The starting design is a nanobody directed at the YjbR protein of Actinomycetota.

Target: MGLRTVRGVSVDEALRMVLMLPEVDQRQHGKDIGFRVRDRAFAYLCAYDLTMLVKASREDTAALVEDDPRAYKKARASGRIGWVQVRLRKAHEDELGDLITEAWRMTAPPLIVARADLPLC

Starting nanobody: QVQLVESGGGLVQAGGSLRLSCAASGRTSSIIWMGWFRQAQGKEREFVATIIIKGGGTYYTNSVKGRFTISRDDATNTVYLQMNSLKPEDTAIYYCAALALVTDSSGDDPSLEFYWGQGTQVTVSS

In silico complex, binder last:
């Protein structure tokens, strides 16, 4: 059980969570910043209202919205893959980090994911 | 509200080095990160390197890791891109970019704004 006494993730904190992941690229998408791994998007930082769109299954999106509707809202979905809207001012750092990491994991090619999941230092 | 001026581009032989500079002016206290993008002829503009102002974290696209280094001089609001071991495929127009957090009105309606420099040409010959 993590410590969740403070709500709010700053833009620089969210950027670090995304950019620390393997092979992440930034791309301007209209007024938003898109984040991609091997040319497939898994997150967007939106220009307005300090929000992010993060790839998630429809099931995970529904669970997040039910558990914490102050931080999470459903966005449009395509097929079995959805996007959850995250309000950075309301989110908890550890939960957002996990969400972003999972979005990357479900988007990145299996070989890249396997190397990241087996970190023999 | 933020202006970016690049310098340091030019023609260099493969294996050589160049250092790009980008001076920021205007509302520089609103900048969250500064960075470099590049656009080769016929291709989309691609991310190269960024430095997050708070904390100083640096991030690079895979093809330049180990060869390029981004750094920042807080006193002059200037970022640098040291480019070593240059390859012909590094040939591109290099653009300085900044991301700023704007909270003009009551602070209840923040927004992010991207700013771009004019670009500086880097040409790497064999």
């Amino acid at each position: 059980m993590g410590l969740r006494t403070v709500r709010g993730v700053s833009v620089d904190e969210a950027l670090r969570m995304v950019l620390m992941l393997p092979e992440v690229d930034q791309r301007q998408h209209g007024k938003d910043i898109g984040f991609r791994v091997r040319d497939r998007a898994f997150a967007y930082l939106c220009a307005y209202d300090l929000t992010m769109l993060v790839k998630a299954s429809r099931e995970d999106t529904a669970a997040l919205v039910e558990d914490d509707p102050r931080a999470y809202k459903k966005a449009r979905a395509s097929g079995r893959i959805g996007w959850v809207q995250v309000r950075l001012r309301k989110a908890h750092e550890d939960e957002l980090g996990d969400l972003i990491t999972e979005a990357w994991r479900m988007t990145a090619p299996p070989l890249i994911v396997a190397r990241a999941d087996l970190p023999l230092c | 509200q933020v202006q970016l001026v690049e310098s340091g581009g030019g023609l260099v032989q493969a294996g050589g080095s160049l250092r790009l500079s980008c001076a920021a002016s205007g509302r520089t206290s609103s900048i969250i990160w500064m960075g470099w993008f590049r656009q080769a002829q016929g291709k989309e503009r691609e991310f190269v390197a960024t430095i997050i102002i708070k904390g100083g974290g640096t991030y690079y696209t895979n093809s330049v890791k180990g060869r390029f280094t981004i750094s920042r001089d807080d006193a002059t609001n200037t970022v640098y891109l040291q480019m070593n071991s240059l390859k012909p495929e590094d040939t591109a127009i290099y653009y300085c970019a900044a991301l700023a957090l704007v909270t003009d009105s009551s602070g209840d309606d923040p927004s992010l704004e991207f700013y771009w420099g004019q670009g500086t040409q880097v040409t790497v010959s064999s």

Residues are numbered sequentially along each chain, not by an antibody scheme. All structures and changes in binding described here are predicted, and none is measured.

The nanobody's CDR1 and CDR2 loops rest on a target helix bearing Val11, Asp12, Leu15, Arg16, Leu19 and Met20. Its framework meets the target strand around Gln26, where binder Glu44 forms a salt bridge with target Arg27. CDR3 reaches target Ile33 and the stretch from Leu45 to Leu50. Each candidate carries swaps in the binder and is compared with the parent, the best design so far.

## Candidate 1

Once p.Tyr59Trp, p.Gly107Asp and p.Leu112Val are introduced, the nanobody is predicted to become a much weaker binder. In the parent, Tyr59 covers target Leu19 and Met20, Gly107 grazes target Arg89, and Leu112 lies against target Val11, Leu45 and Ala47. Valine may be too short for that hydrophobic patch, but the candidate has no reliable pose to confirm this.

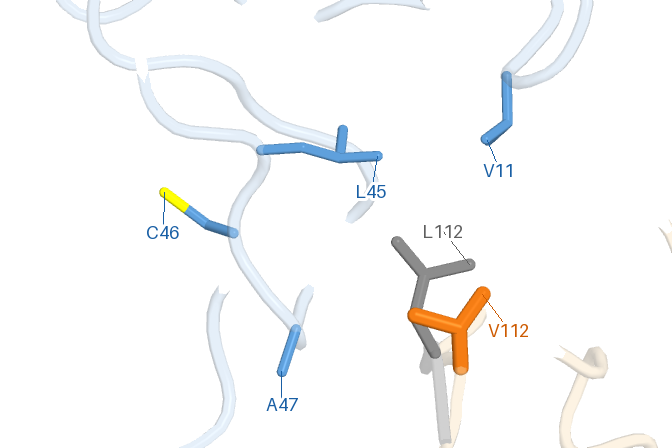
The p.Leu112Val swap, overlaid on the parent's pose near target Val11, Leu45 and Ala47, with the old side chain gray, the new one orange and target residues blue. Here and below, any dashes link polar atoms that lie close in one sampled model; the text goes by what most predictions agree on, which may be fewer bonds.

## Candidate 2

With p.Lys54Arg, p.Gly107Arg and p.Leu112Tyr, the modelled interaction is strongly disfavoured. Arg54 loses lysine's contact with target Asp12, while Arg107 gains a hydrogen bond to the backbone of target Tyr48. Tyr112 reaches target Leu50 but gives up Leu45 and the backbone hydrogen bond with Ala47, suggesting that the ring displaces the loop.

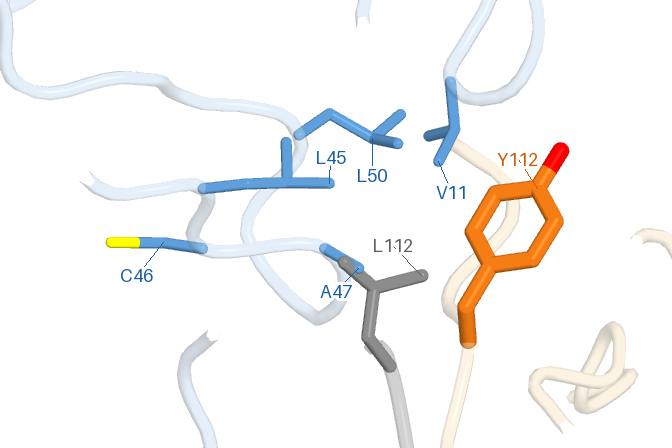
The p.Leu112Tyr swap near target Val11, Leu45, Ala47 and Leu50.

## Candidate 3

Placed in the parent, p.Tyr59Ser and p.Pro110Met shift predicted binding sharply for the worse. No dependable pose emerges. Serine removes the ring covering target Leu19 and Met20, and methionine replaces a rigid proline lying against target Leu50 and Arg89. Either loss could matter.

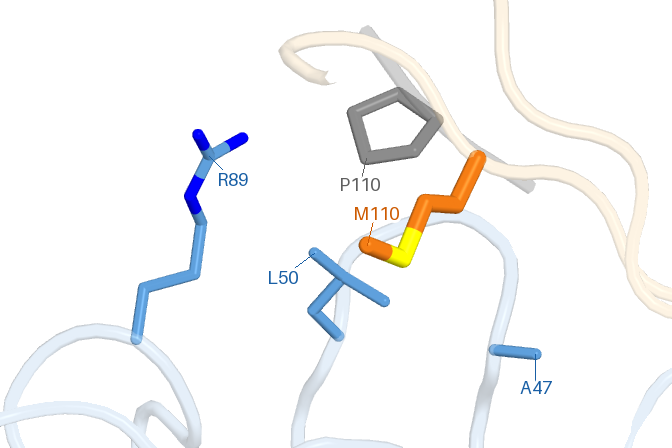
The p.Pro110Met swap near target Ala47, Leu50 and Arg89.

## Candidate 4

After p.Ile32Leu, p.Leu99Thr and p.Asp108Ser are introduced, the binder is expected to be far weaker. The parent's Ile32 meets target Val11 and Asp12, its Leu99 meets target Ile33, and its Asp108 only brushes target Arg89. Threonine offers less hydrophobic surface than leucine, though the uncertain pose leaves the cause open.

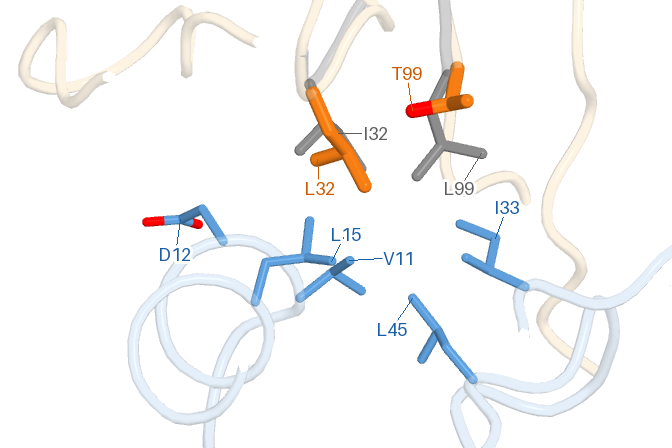
The p.Ile32Leu and p.Leu99Thr swaps, overlaid on the parent's pose near target Val11, Asp12 and Ile33.

## Candidate 5

In the variant carrying p.Ile32Tyr and p.Lys54Gln, predicted binding is heavily disfavoured. The complex cannot be placed with confidence. Tyrosine may crowd target Val11 and Asp12, and glutamine removes a positive charge beside that same aspartate.

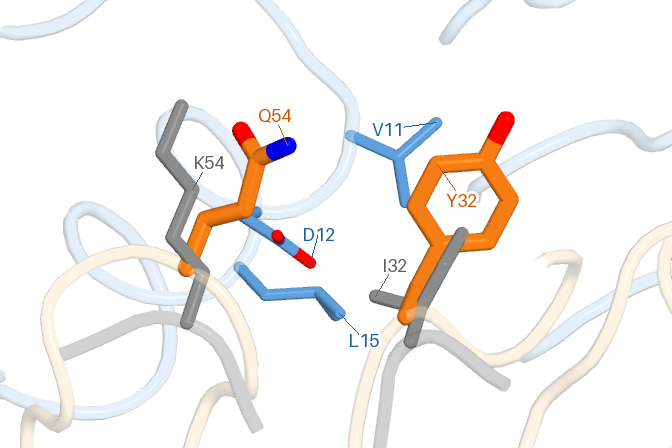
The p.Ile32Tyr and p.Lys54Gln swaps near target Val11, Asp12 and Leu15.

## Candidate 6

Adding p.Leu99Ile, p.Asp108Asn and p.Pro110Met to the parent moves computed binding far in the unfavourable direction. Ile99 still meets target Ile33, Asn108 still skims Arg89, and Met110 retains Leu50 and Arg89. Contact with target Asp12 passes from binder Ile32 to Ile52. Such small differences do not explain the decline.

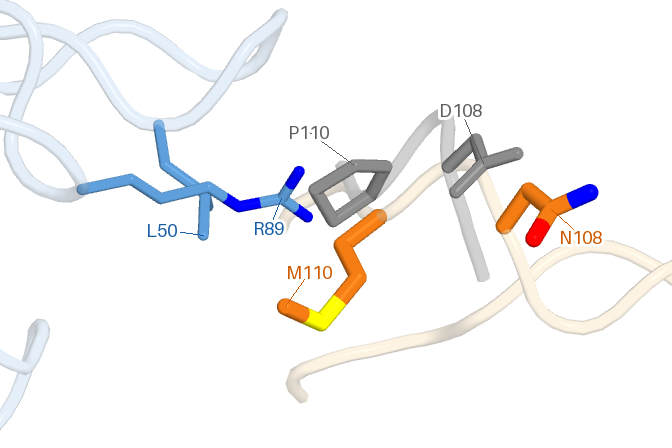
The p.Pro110Met and p.Asp108Asn swaps near target Leu50 and Arg89.

## Candidate 7

Once p.Ile52Thr, p.Lys54Phe and p.Gly107Phe are in place, the model predicts a much weaker binder. It finds no trustworthy pose. Threonine puts a small polar side chain where isoleucine lay against target Leu15 and Arg16, and the phenylalanines add bulk near target Asp12 and Arg89. Their effects cannot be separated.

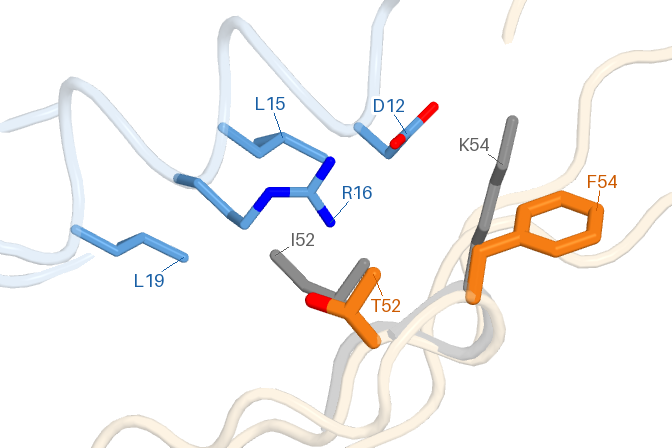
The p.Lys54Phe and p.Ile52Thr swaps, overlaid on the parent's pose near target Asp12, Leu15 and Arg16.

## Candidate 8

With p.Ile32Val and p.Ile52Leu, the modelled interaction is favoured. Val32 sits more lightly than isoleucine, just grazing target Asp12 and Leu15, while Leu52 keeps target Leu15 and Arg16. Binder Trp33 gains packing and a hydrogen bond with target Gln26, although Lys54 loses its backbone hydrogen bond to target Arg16. A smaller residue at 32 may let its neighbour settle. This candidate becomes the parent.

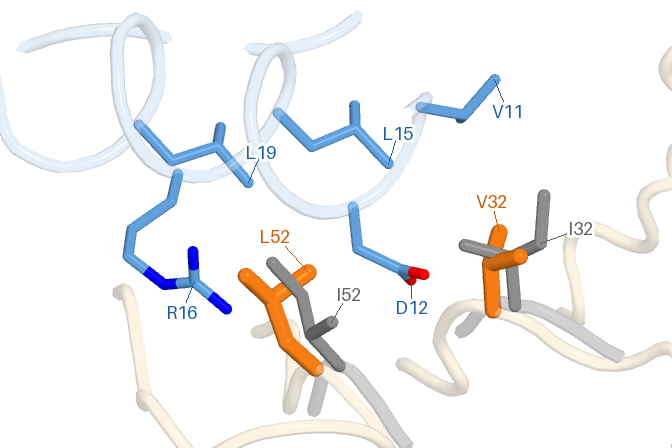
The p.Ile52Leu and p.Ile32Val swaps near target Val11, Asp12, Leu15 and Arg16.

## Candidate 9

Placed in this parent, p.Leu52Val, p.Leu99Gln and p.Ser111Met shift predicted binding steeply downward. The swaps shorten the side chain facing target Leu15 and Arg16, put a polar amide against target Ile33, and add bulk beside target Tyr48. Without a reliable pose, none can be singled out.

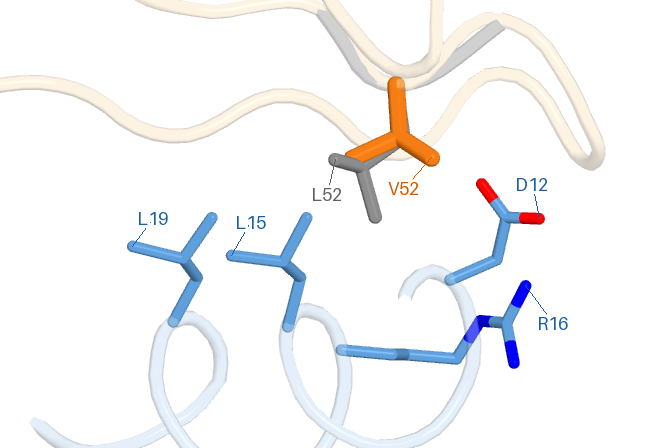
The p.Leu52Val swap, overlaid on the parent's pose near target Leu15 and Arg16.

## Candidate 10

Once p.Leu52Ile, p.Gly55Asp and p.Asp109His are introduced, the nanobody is predicted to become a tighter binder. The restored Ile52 adds target Asp12 to Leu15 and Arg16, and binder Val32 now rests on target Val11 and Asp12. Positions 55 and 109, previously without steady contacts, lightly touch target Arg16 and Asp49, respectively. Adding an acid near arginine and removing one near aspartate plausibly improves the charge match. All the swaps pass into the new parent.

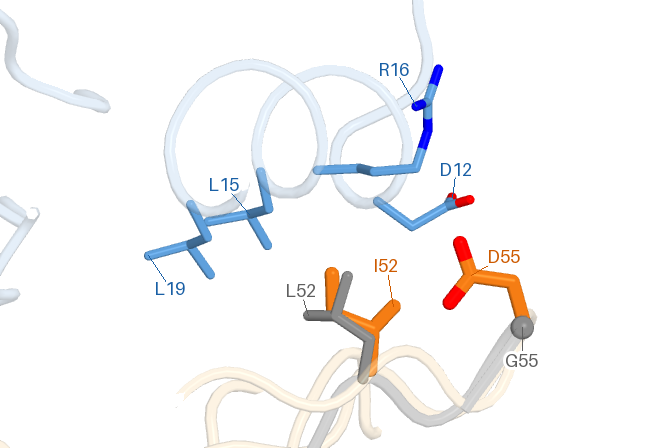
The p.Leu52Ile and p.Gly55Asp swaps near target Asp12, Leu15 and Arg16.

## Candidate 11

Under p.Tyr59Trp, p.Leu99Trp and p.Phe114Tyr, interaction is expected to be strongly disfavoured. Trp59 hydrogen-bonds to the backbone of target Leu19 but leaves Met20. Trp99 keeps target Ile33, whereas Tyr114 abandons it for Lys31 and a hydrogen bond to the Gly30 backbone. The new polar contacts may not repay the lost hydrophobic packing.

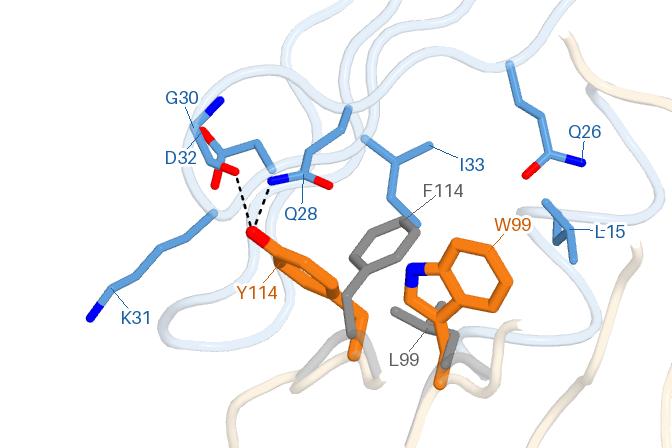
The p.Phe114Tyr and p.Leu99Trp swaps near target Gln28, Gly30, Lys31 and Ile33.

## Candidate 12

In the parent, p.Tyr59His, p.Leu99Phe and p.Pro110Gln shift computed binding markedly for the worse. His59 bonds to the backbone of target Leu19 but also loses Met20, while Phe99 adds target Leu45 to Ile33. Gln110 keeps target Leu50 yet loses Arg89 and the backbone hydrogen bond that the parent makes with Asp49. These losses probably outweigh the gains.

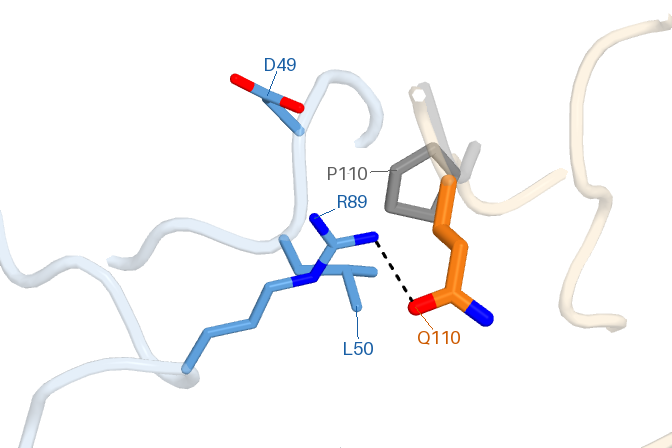
The p.Pro110Gln swap near target Asp49, Leu50 and Arg89.

## Candidate 13

After p.Asp55Glu, p.Leu99Phe and p.Phe114Thr are introduced, the binder is modelled as far weaker. Glu55 forms a salt bridge with target Arg16, and Phe99 retains target Ile33. Thr114, however, loses Ile33 and scarcely reaches target Gln28, to which binder Trp116 no longer hydrogen-bonds. Removing the ring at 114 is a plausible cause.

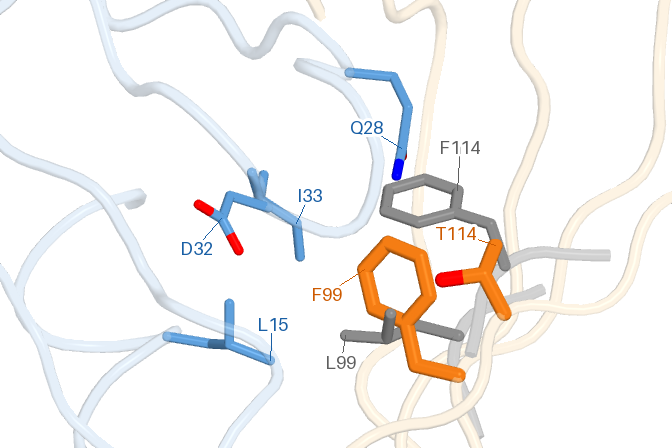
The p.Leu99Phe and p.Phe114Thr swaps near target Gln28 and Ile33.

## Candidate 14

With p.Val32Tyr and p.Thr50Asn, predicted binding is greatly disfavoured. The parent's Thr50 only skims target Leu19 and Gln26, while Val32 fits against target Val11 and Asp12. As in candidate 5, tyrosine at 32 comes with an unresolved pose, which suggests limited room.

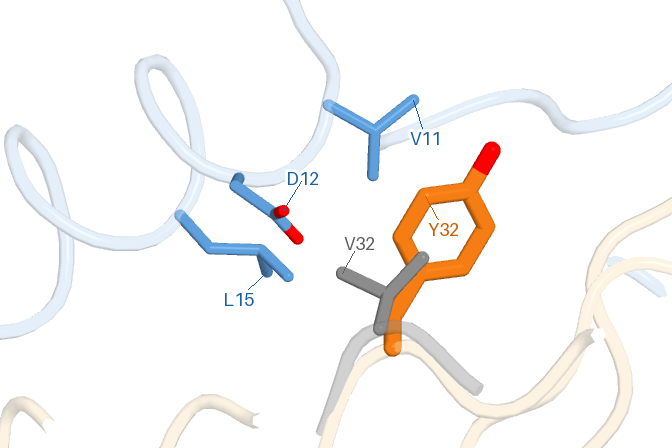
The p.Val32Tyr swap near target Val11, Asp12 and Leu15.

## Candidate 15

Placed in the parent, p.Leu112Ile and p.Phe114Trp shift predicted binding favourably. Ile112 keeps target Leu45 and the backbone hydrogen bond with Ala47, and now packs against Ala47 too. It releases target Val11, which binder Leu101 takes up. Trp114 preserves target Gln28 and Ile33, extends to Arg27 and Lys31, and hydrogen-bonds to the backbone at Lys31 and Asp32. Unlike tyrosine, the indole adds polar contacts while holding Ile33, which may explain the gain. The candidate becomes the parent.

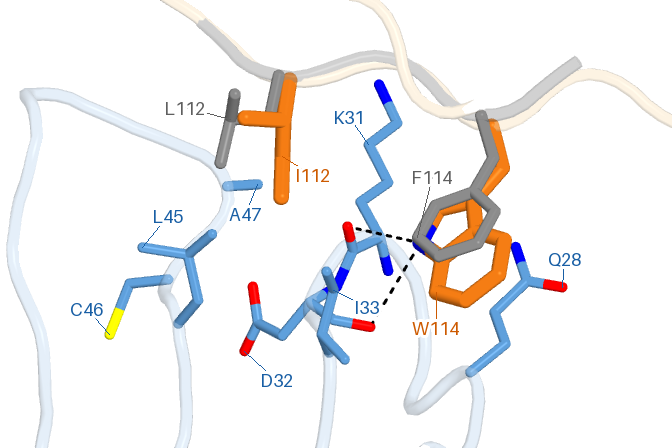
The p.Leu112Ile and p.Phe114Trp swaps near target Gln28, Lys31, Asp32, Ile33, Leu45 and Ala47.

## Candidate 16

Once p.Ile52Phe and p.Pro110Gly are introduced, the nanobody is predicted to bind about as tightly as before. Phe52 adds target Asp12 and Leu19 to Leu15 and Arg16, but binder Trp33 loses Leu15 and Lys54 loses Asp12. Gly110 keeps the backbone hydrogen bond with target Asp49 while giving up Leu50 and Arg89. Gains and losses may cancel, and the parent is retained.

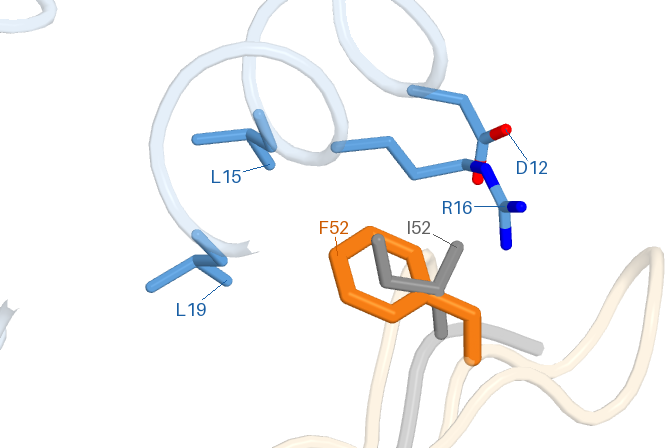
The p.Ile52Phe swap near target Asp12, Leu15, Arg16 and Leu19.

## What the target asks of a binder

The best design is candidate 15, which carries p.Ile32Val, p.Gly55Asp, p.Asp109His, p.Leu112Ile and p.Phe114Trp. Its interface is confidently modelled, and it is predicted to bind far better than the start.

Final nanobody: QVQLVESGGGLVQAGGSLRLSCAASGRTSSIVWMGWFRQAQGKEREFVATIIIKDGGTYYTNSVKGRFTISRDDATNTVYLQMNSLKPEDTAIYYCAALALVTDSSGDHPSIEWYWGQGTQVTVSS

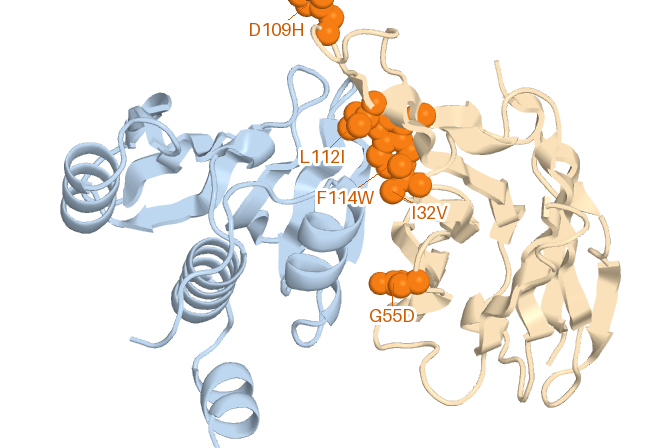
The final complex, with the target pale blue, the binder pale orange and side chains that differ from the start as orange spheres.

Since the swaps always come in groups, preferences at single positions are inferences. Along the target helix, the predictions favour a small hydrophobic residue at binder position 32, a hydrophobic one at least as large as isoleucine or leucine at 52, and Tyr59 over target Leu19 and Met20. They also favour Lys54 beside target Asp12, and Asp55, which forms a salt bridge with target Arg16 in the final model. Binder Trp33, Phe37, Glu44, Phe47 and Trp116 hold the target strand from Asp25 to Gln28.

In CDR3, the predictions favour Leu99 and Trp114 against target Ile33, and a neutral residue such as histidine at 109 near target Asp49. Pro110 and Ile112 supply packing and backbone hydrogen bonds to target Asp49 and Ala47. The predictions argue against bulk at 32, small side chains at 52 or 114, valine or tyrosine at 112, methionine or glutamine at 110, and the replacements tried for Tyr59 and Leu99. New hydrogen bonds appear most useful when the existing hydrophobic packing survives.